A glutamate near the end of a surface helix is the residue to know first on this target: an acidic side chain beside greasy neighbours, with much of the binder gathered around it. The target is N(4)-acetylcytidine amidohydrolase from Gammaproteobacteria, and the chain used here may be one domain of it. The binder is a minibinder, a small protein built mainly from two helices. Everything below, structures and outcomes alike, is computed by a structural model rather than measured; the effects are likely, but unverified.

Target sequence: MTFFARFEDDILAGKKTITIRDEAESHYVPGSIVTVSTLEQGRVFCQLKILSVTPVHLSQLNEFHAEQENMSLPQLKSVIQEIYPGLEQLFVIDYQIYSSNV

Starting design: QNSASSLNRRQNALMLRRAIRYMAYMLWELRQQIAQAAQEMQQQQQQKKKKKKKKKKKKKIKKLKKLLKRAKKILKRLRQMLKQAQQ

Here is the predicted structure of the unmutated complex.
């Protein structure tokens, strides 16, 4: 599982506990352990335990989702539409830190 | 063979999805920076004291728009490649 490097500190601190993906990245199994790396460099920095994978429509995104991405809600919806043009069916993946990689 | 070709298509699609996510975020971020710079230039235009700062802001906006145009071309090509890889 990959994240932008700007999220590494928030993930390790337990401040970022969700990620929002499309269906192609919705295959994670609750209870499973995943290795996490930076998108930019592929550097592994932790392991996460998947807690849930929940289908969420774009219109159901709220201030909690926006805060998790360090954005306003309009900004979050705007960036999602840039990444996934025309997509309205999203998936919220909840997780917690399983092992910090130092 | 079909199994090796299928694996190569999946690996290429995964790499293209990562590249698209990166470039789309960069494009979105450039749009935010251009909007911010344009707002600052409009505010400075109401203050007639600093023509030199206005010229620097125009140059910055022009540079950002050039980068935006290049990023849009790259993203379009990546999306076409992803569509072909998923067939």
């Amino acid at each position: 599982m990959t994240f932008f490097a700007r999220f590494e500190d928030d993930i390790l601190a337990g401040k970022k506990t969700i990620t929002i993906r499309d269906e192609a990245e919705s295959h994670y199994v609750p209870g499973s352990i995943v290795t996490v790396s930076t998108l930019e460099q592929g550097r592994v920095f932790c392991q996460l335990k998947i807690l849930s994978v929940t289908p969420v429509h774009l219109s159901q995104l709220n201030e909690f989702h926006a805060e998790q991405e360090n954005m306003s809600l309009p900004q979050l919806k705007s960036v999602i539409q840039e990444i996934y043009p025309g997509l309205e069916q999203l998936f919220v993946i909840d997780y917690q830190i399983y092992s910090s990689n130092v | 063979q079909n199994s090796a070709s299928s694996l190569n298509r999946r690996q290429n699609a995964l790499m293209l999805r990562r590249a698209i996510r990166y470039m789309a975020y960069m494009l979105w971020e450039l749009r935010q920076q251009i909007a911010q710079a344009a707002q600052e230039m409009q505010q400075q235009q109401q203050q007639k004291k600093k023509k030199k700062k206005k010229k620097k802001k125009k140059k910055k906006i022009k540079k950002l728009k050039k980068l935006l145009k290049r990023a849009k071309k790259i993203l379009k090509r990546l999306r076409q490649m992803l569509k072909q890889a998923q067939q």

That glutamate is the target's E82. In the starting design, the binder's R31 forms a salt bridge with it, the binder's A24, L27 and W28 rest against it, and R79, from the binder's second helix, hydrogen-bonds to its backbone. W28 also reaches the target's M71, Q75, S78 and V79, while Y25 lies against the target's F4, R6 and V79. Further along helix 1, the binder's R17 pairs with the target's D22, R18 touches T2, Y22 meets L39 and E40, and R21 bonds to T2 and pairs with E25. The site is therefore part acidic and part hydrophobic, and helix 1 covers most of it.

The first variant carries two mutations, I20T in helix 1 and R79Q in helix 2. The I20T, R79Q variant's predicted binding to the target underperforms the best design so far, which is still the starting design. I20 only grazes the target's I83, whereas R79 hydrogen-bonds to the backbone of E82 and lies against P85. The model finds no reliable placement for the variant, so its new contacts are unknown. Losing arginine's charge and some of its hydrogen-bonding capacity may contribute, but the two mutations are not separated here. Neither is kept.

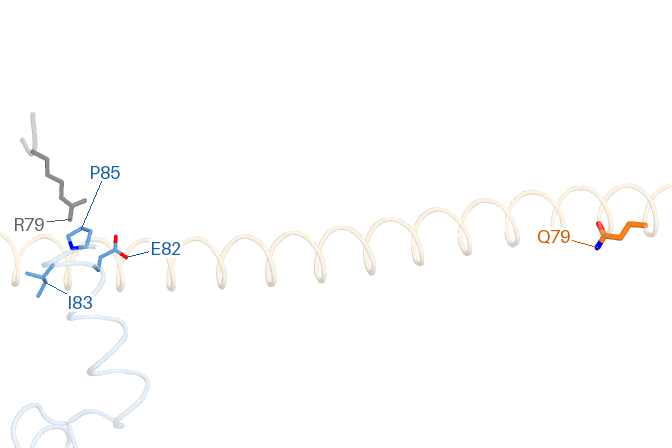
R79Q near the target's E82, I83 and P85, with the old side chain in gray, the new one in orange and the target's residues in blue. Dashes in these pictures mark polar contacts in a single prediction; some don't hold up in repeat predictions, and the text doesn't count them.

The next variant changes position 79 alone, with the mutation R79K. With R79K, the predicted association of this binder with the target seems to deteriorate. The arginine's hydrogen bond to the E82 backbone and its contact with P85 are no longer seen in any pose the model trusts. Lysine keeps the positive charge, so charge alone does not seem to be enough; arginine's larger capacity for hydrogen bonding is a plausible reason. R79 stays.

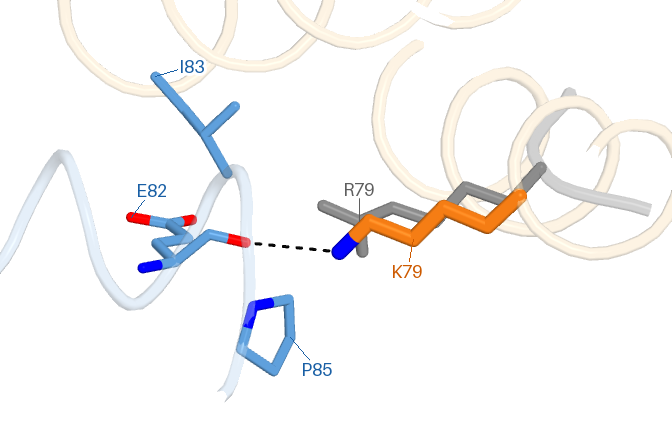
R79K at the edge of the site, beside the target's E82, I83 and P85.

Two helix 1 positions change together in the following variant: R18Q and R31K. After R18Q and R31K, the binder is predicted to bind more tightly. At position 18, the arginine's contact with the target's T2 gives way to a glutamine contact with L39. At position 31, lysine preserves the salt bridge to E82, as expected from a swap between two positively charged residues. Elsewhere, the binder's R21 loses its contact with the target's I83. The contacts do not show which mutation brings the predicted gain, so the credit is shared. Both are carried forward, and the best design so far now has Q18 and K31.

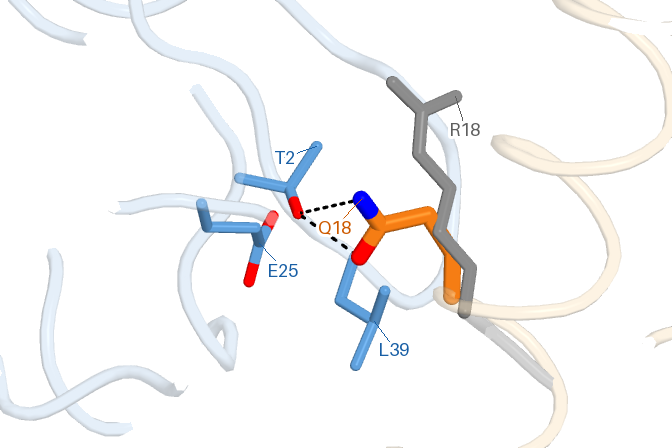
R18Q, with the target's T2, E25 and L39 around it.

R21E reverses the charge of a residue in the middle of the helix 1 contact surface. Modelling R21E suggests poorer binding to the target. In the best design so far, the binder's R21 hydrogen-bonds to T2, both side chain and backbone, and touches L39, although it also sits close to a like charge, the target's own R21. The glutamate instead touches F4 and I83, and comes near the target's E25. The hydrogen bonds to T2 are gone, and one like-charge encounter has been traded for another, this time between two acids. That combination probably accounts for the loss. R21 is retained.

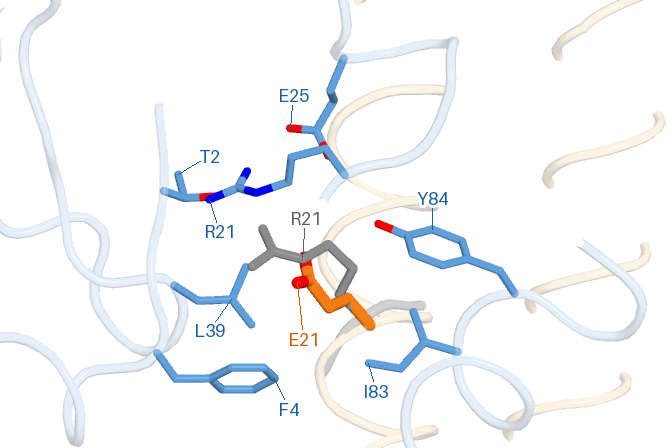
R21E among the target's T2, F4, R21, E25, L39, I83 and Y84.

A24R puts a long, charged side chain where the binder has one of its smallest. If we introduce A24R, what we will see, according to the model, is looser binding. The alanine sits directly against the target's E82 and I83. With arginine there, the model no longer settles on a dependable pose. A positive charge near E82 might look attractive on paper, so bulk is the likelier problem: a residue this close to the target leaves little room for a longer one. A24 is kept.

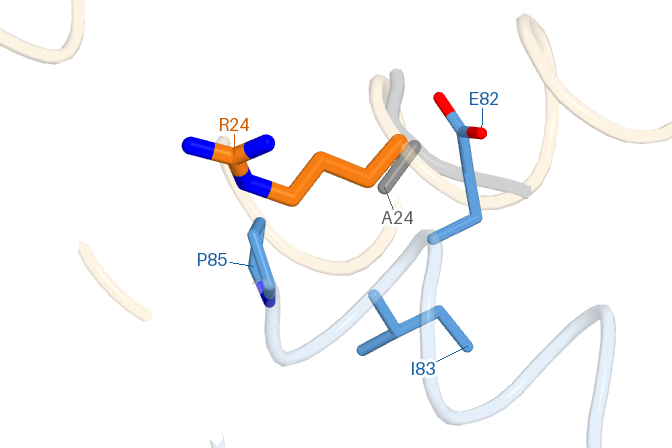
A24R facing the target's E82, I83 and P85.

The same A24R mutation returns in the next variant, now paired with R17Y. For binding to the target, the pair R17Y and A24R is predicted to be harmful. In the best design so far, the binder's R17 forms salt bridges with both D22 and E25 of the target. Tyrosine carries no charge to answer those acids, but A24R is already unfavorable on its own, so this variant cannot say how much R17Y adds. No trustworthy pose is available to help. Both mutations are dropped.

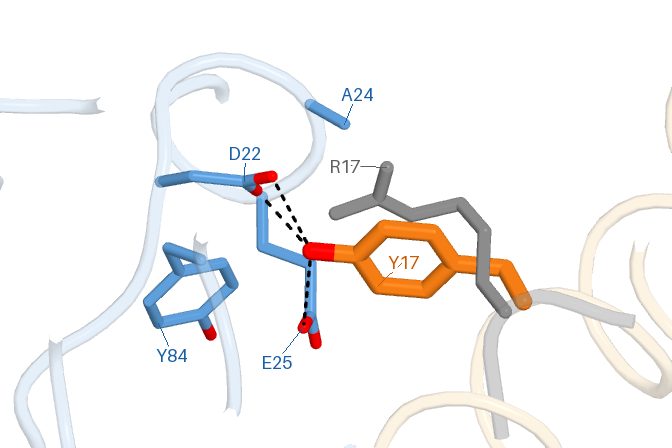
R17Y, with the target's D22, A24, E25 and Y84 nearby.

Position 17 changes again, this time in R17L, together with Q32L further along helix 1. The R17L, Q32L variant's predicted binding falls far below that of the best design so far. Q32 makes only marginal contact with the target's S78, while R17 holds the salt bridges to D22 and E25. An uncharged, greasy leucine cannot replace those, which may explain much of the damage, though Q32L is not tested separately and the modelled pose is unreliable. The best design so far is unchanged.

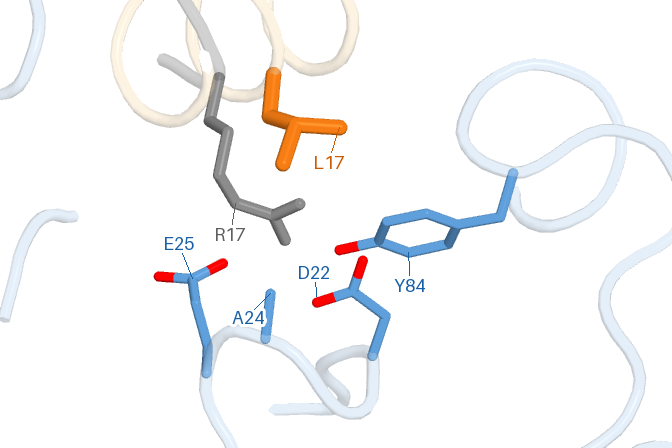
R17L opposite the target's D22, A24, E25 and Y84.

I20L and L27I come next, two swaps among similar hydrophobic residues in helix 1. With I20L and L27I, the predicted association of this binder with the target seems to deteriorate badly. L27 lies against E82 and I20 lightly meets I83. Both replacements are hydrophobic and the same size as the originals, so neither charge nor bulk explains so large a drop. The model gives no firm pose, and the cause remains open. Neither mutation is adopted.

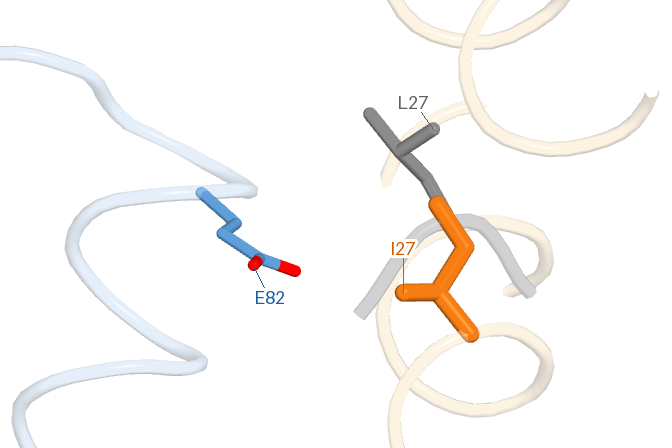
L27I beside the target's E82.

L27V trims the same leucine by one carbon, with nothing else altered. After L27V, the binder is predicted to bind about as before. Valine still rests against the target's E82, just as leucine does. The preserved contact fits the result: this position appears to tolerate a slightly smaller hydrophobic side chain. With no predicted gain, the best design so far keeps L27.

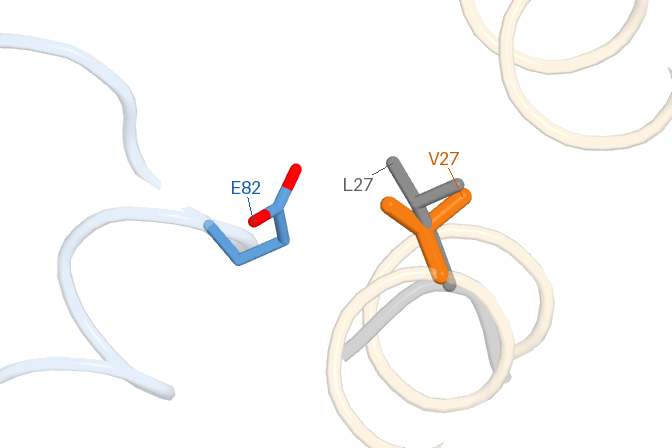
L27V against the target's E82.

The following variant combines I20V with Y25L, the second of these removing an aromatic ring from helix 1. Modelling I20V and Y25L together suggests much poorer binding to the target. Y25 lies against the target's F4, R6 and V79, whereas I20 has only a slight contact with I83. Leucine is smaller than tyrosine and lacks its ring, so lost contact around F4 and R6 is a reasonable suspicion. Still, the pair is not split, and the model offers no pose firm enough to check. Y25 and I20 both stay.

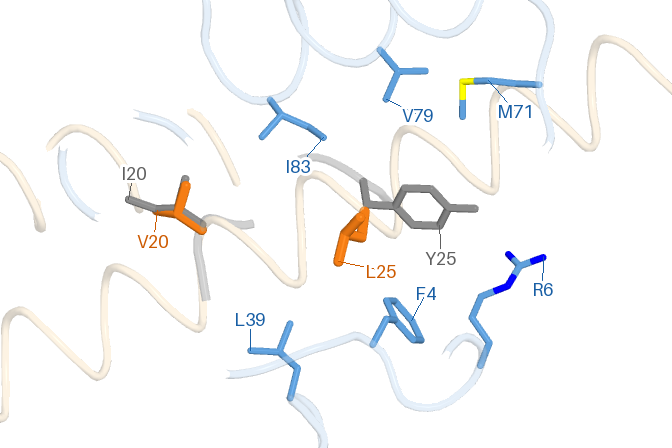
Y25L and I20V, with the target's F4, R6, L39, M71, V79 and I83.

R17Q now tests position 17 by itself. If we introduce R17Q, what we should see, on the model's prediction, is looser binding. The salt bridges from R17 to the target's D22 and E25 disappear, and the glutamine manages only a faint contact with the target's A24. The binder's R21 regains contact with I83, but this does not make up the difference. Glutamine is polar yet uncharged, so the missing positive charge is the likely reason. R17 is kept.

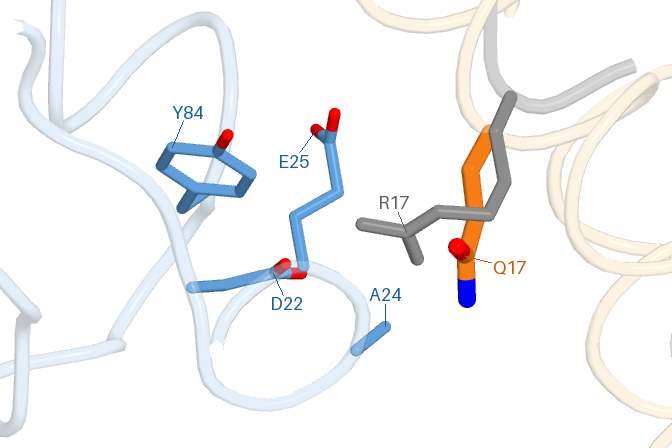
R17Q near the target's D22, A24, E25 and Y84.

L27V reappears beside a new mutation, K31I, which replaces a charged side chain with a hydrophobic one. For binding to the target, L27V with K31I is predicted to be very harmful. K31 makes the salt bridge to E82, and isoleucine cannot form one. Because L27V alone leaves predicted binding about level, most of the loss probably comes with K31I, although the pose is too uncertain to show how. The best design so far keeps L27 and K31.

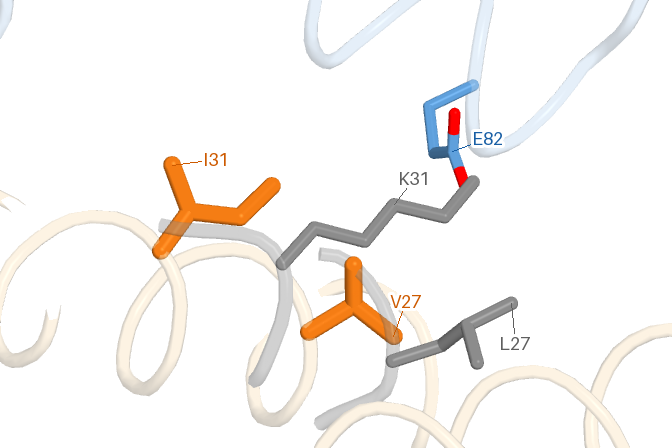
L27V and K31I around the target's E82.

Y22L swaps an aromatic residue for a smaller aliphatic one at the L39 and E40 loop. The Y22L variant's predicted binding to the target roughly parallels that of the best design so far. Tyrosine touches E40; leucine touches both E40 and L39. The extra contact with a hydrophobic neighbour suits leucine's character, yet it brings no clear predicted benefit. This position seems to accept either side chain, and Y22 remains.

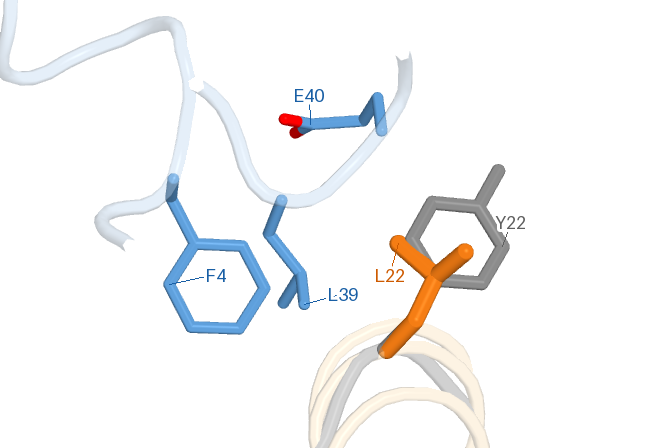
Y22L beside the target's F4, L39 and E40.

A24H brings a ring to the tight spot occupied by the binder's alanine. With A24H, the predicted association of this binder with the target seems to deteriorate sharply. The alanine's close contact with E82 and I83 has no dependable counterpart in the variant, whose pose the model cannot fix. Histidine is much bulkier than alanine, and crowding against the target is again the simplest inference. A24 is retained.

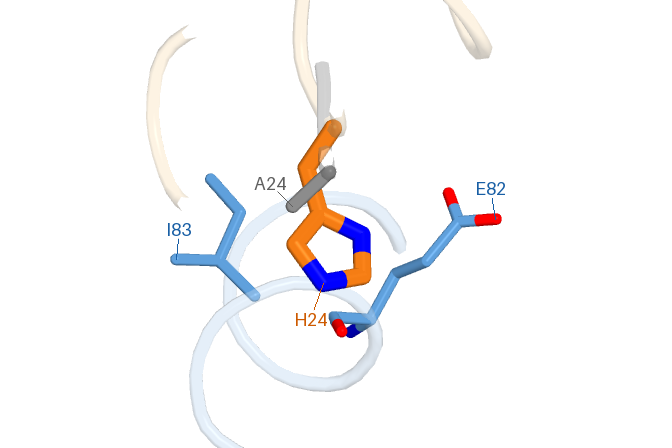
A24H next to the target's E82 and I83.

Two neighbours grow at once in the next variant: A24Y and Y25W. After A24Y and Y25W, the binder is predicted to bind far more loosely. A24 sits against E82 and I83, and Y25 against F4, R6 and V79. Tyrosine at position 24 is another large replacement for a small residue, so crowding may well contribute. Y25W keeps an aromatic side chain but enlarges it, and its own effect cannot be read from this pair, particularly without a reliable pose. Neither mutation is carried on.

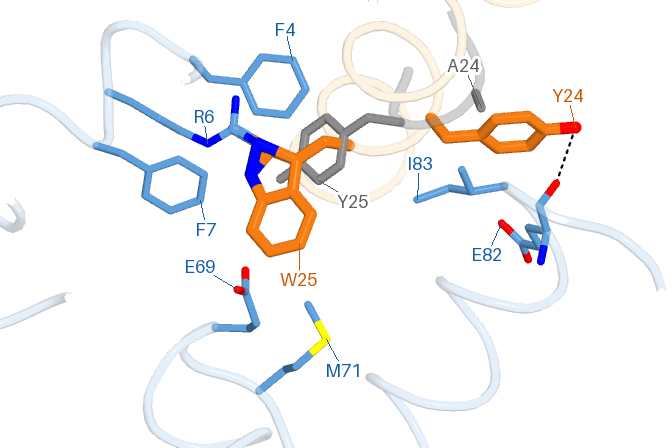
Y25W and A24Y, with the target's F4, R6, F7, E69, M71, E82 and I83.

K31L isolates the charge at position 31. Modelling K31L suggests far poorer binding to the target. Lysine's salt bridge to E82 has no equivalent in leucine, which has a hydrophobic side chain without charge. No convincing pose emerges for the variant, but an unpartnered E82 is a sensible explanation for the large loss. K31 stays.

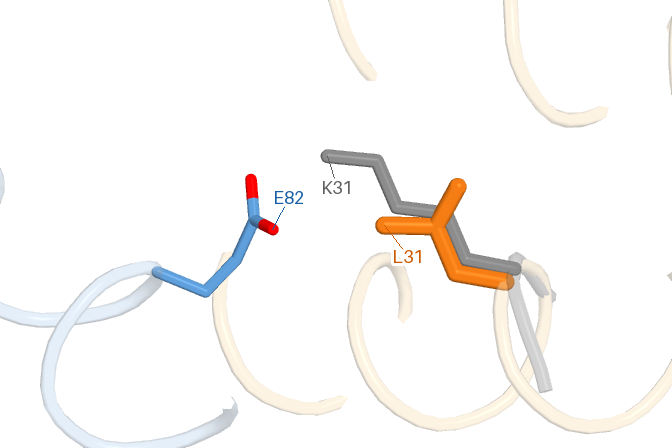
K31L opposite the target's E82.

K49P moves away from the interface altogether, to the loop between the binder's helices. If we introduce K49P, what we will see, according to the model, is much tighter binding. Neither the lysine nor the proline has a steady contact with the target, so the contacts do not explain the predicted gain. Proline restricts backbone motion, and a stiffer loop might help the binder hold its shape, but that is only a possibility. The mutation is carried forward, and the best design so far now has P49 along with Q18 and K31.

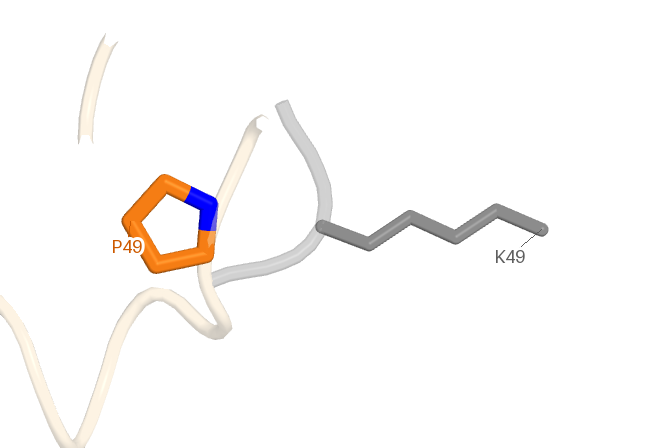
K49P in the binder's loop, with no target residue close enough to be drawn.

R21V and L27I are introduced together, both in helix 1. For binding to the target, R21V with L27I is predicted to be harmful. The isoleucine still touches E82, as leucine does. At position 21, valine contacts F4 and I83 but gives up arginine's hydrogen bonds to T2 and its contact with L39. Valine cannot make side-chain hydrogen bonds, so that loss is the likelier source of trouble, although the pair is not separated. Both mutations are set aside.

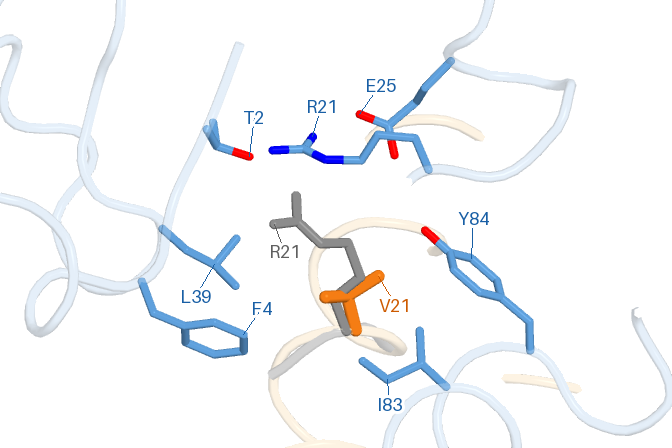
R21V among the target's T2, F4, R21, E25, L39, I83 and Y84.

The best design overall is therefore the starting design with R18Q, R31K and K49P, and its predicted binding is far better than the starting design's. The model is confident of its interface.

Best design: QNSASSLNRRQNALMLRQAIRYMAYMLWELKQQIAQAAQEMQQQQQQKPKKKKKKKKKKKIKKLKKLLKRAKKILKRLRQMLKQAQQ

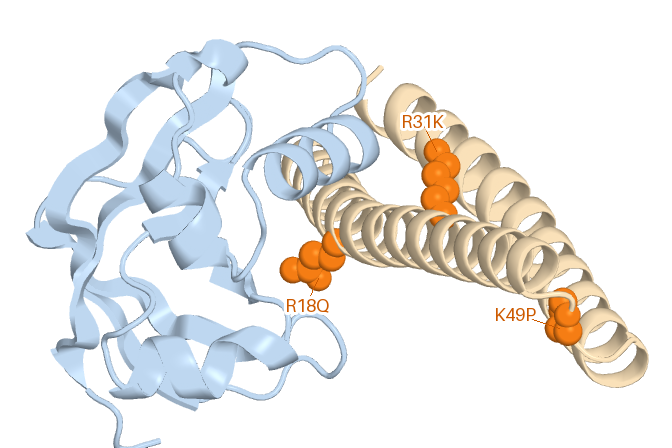
The whole complex, with the target in pale blue, the binder in pale orange, and the side chains that differ from the starting design as orange spheres.

What this target wants, as far as the predictions go, is a helix that answers its acids with positive charge and meets its hydrophobic patches closely. At position 31, they favor a lysine or arginine for E82, and a hydrophobic residue there is best avoided. At position 17, they favor arginine, facing D22 and E25; glutamine alone is predicted to weaken binding, and tyrosine and leucine fare badly in combinations. At position 21, arginine's hydrogen bonds to T2 look worth keeping: glutamate is unfavorable alone, and valine is unfavorable alongside L27I. At position 79, arginine is favored over lysine, and probably over glutamine, which is tested only with I20T.

Position 24 should stay small, since arginine and histidine are each predicted to hurt, and tyrosine does no better in company. Y25 is best left as it is, though both of its replacements arrive with a second mutation. W28 has broad contacts from M71 to E82 and is never varied, so keeping it is prudent rather than proven. Positions 22 and 27 offer some freedom: leucine at 22 and valine at 27 leave predicted binding about level, while isoleucine at 27 appears only in losing pairs. Glutamine at 18 belongs to a favorable pair, but its own share is unknown. Finally, the large predicted gain from proline at 49 suggests that the loop between the helices deserves attention too, even where it never meets the target.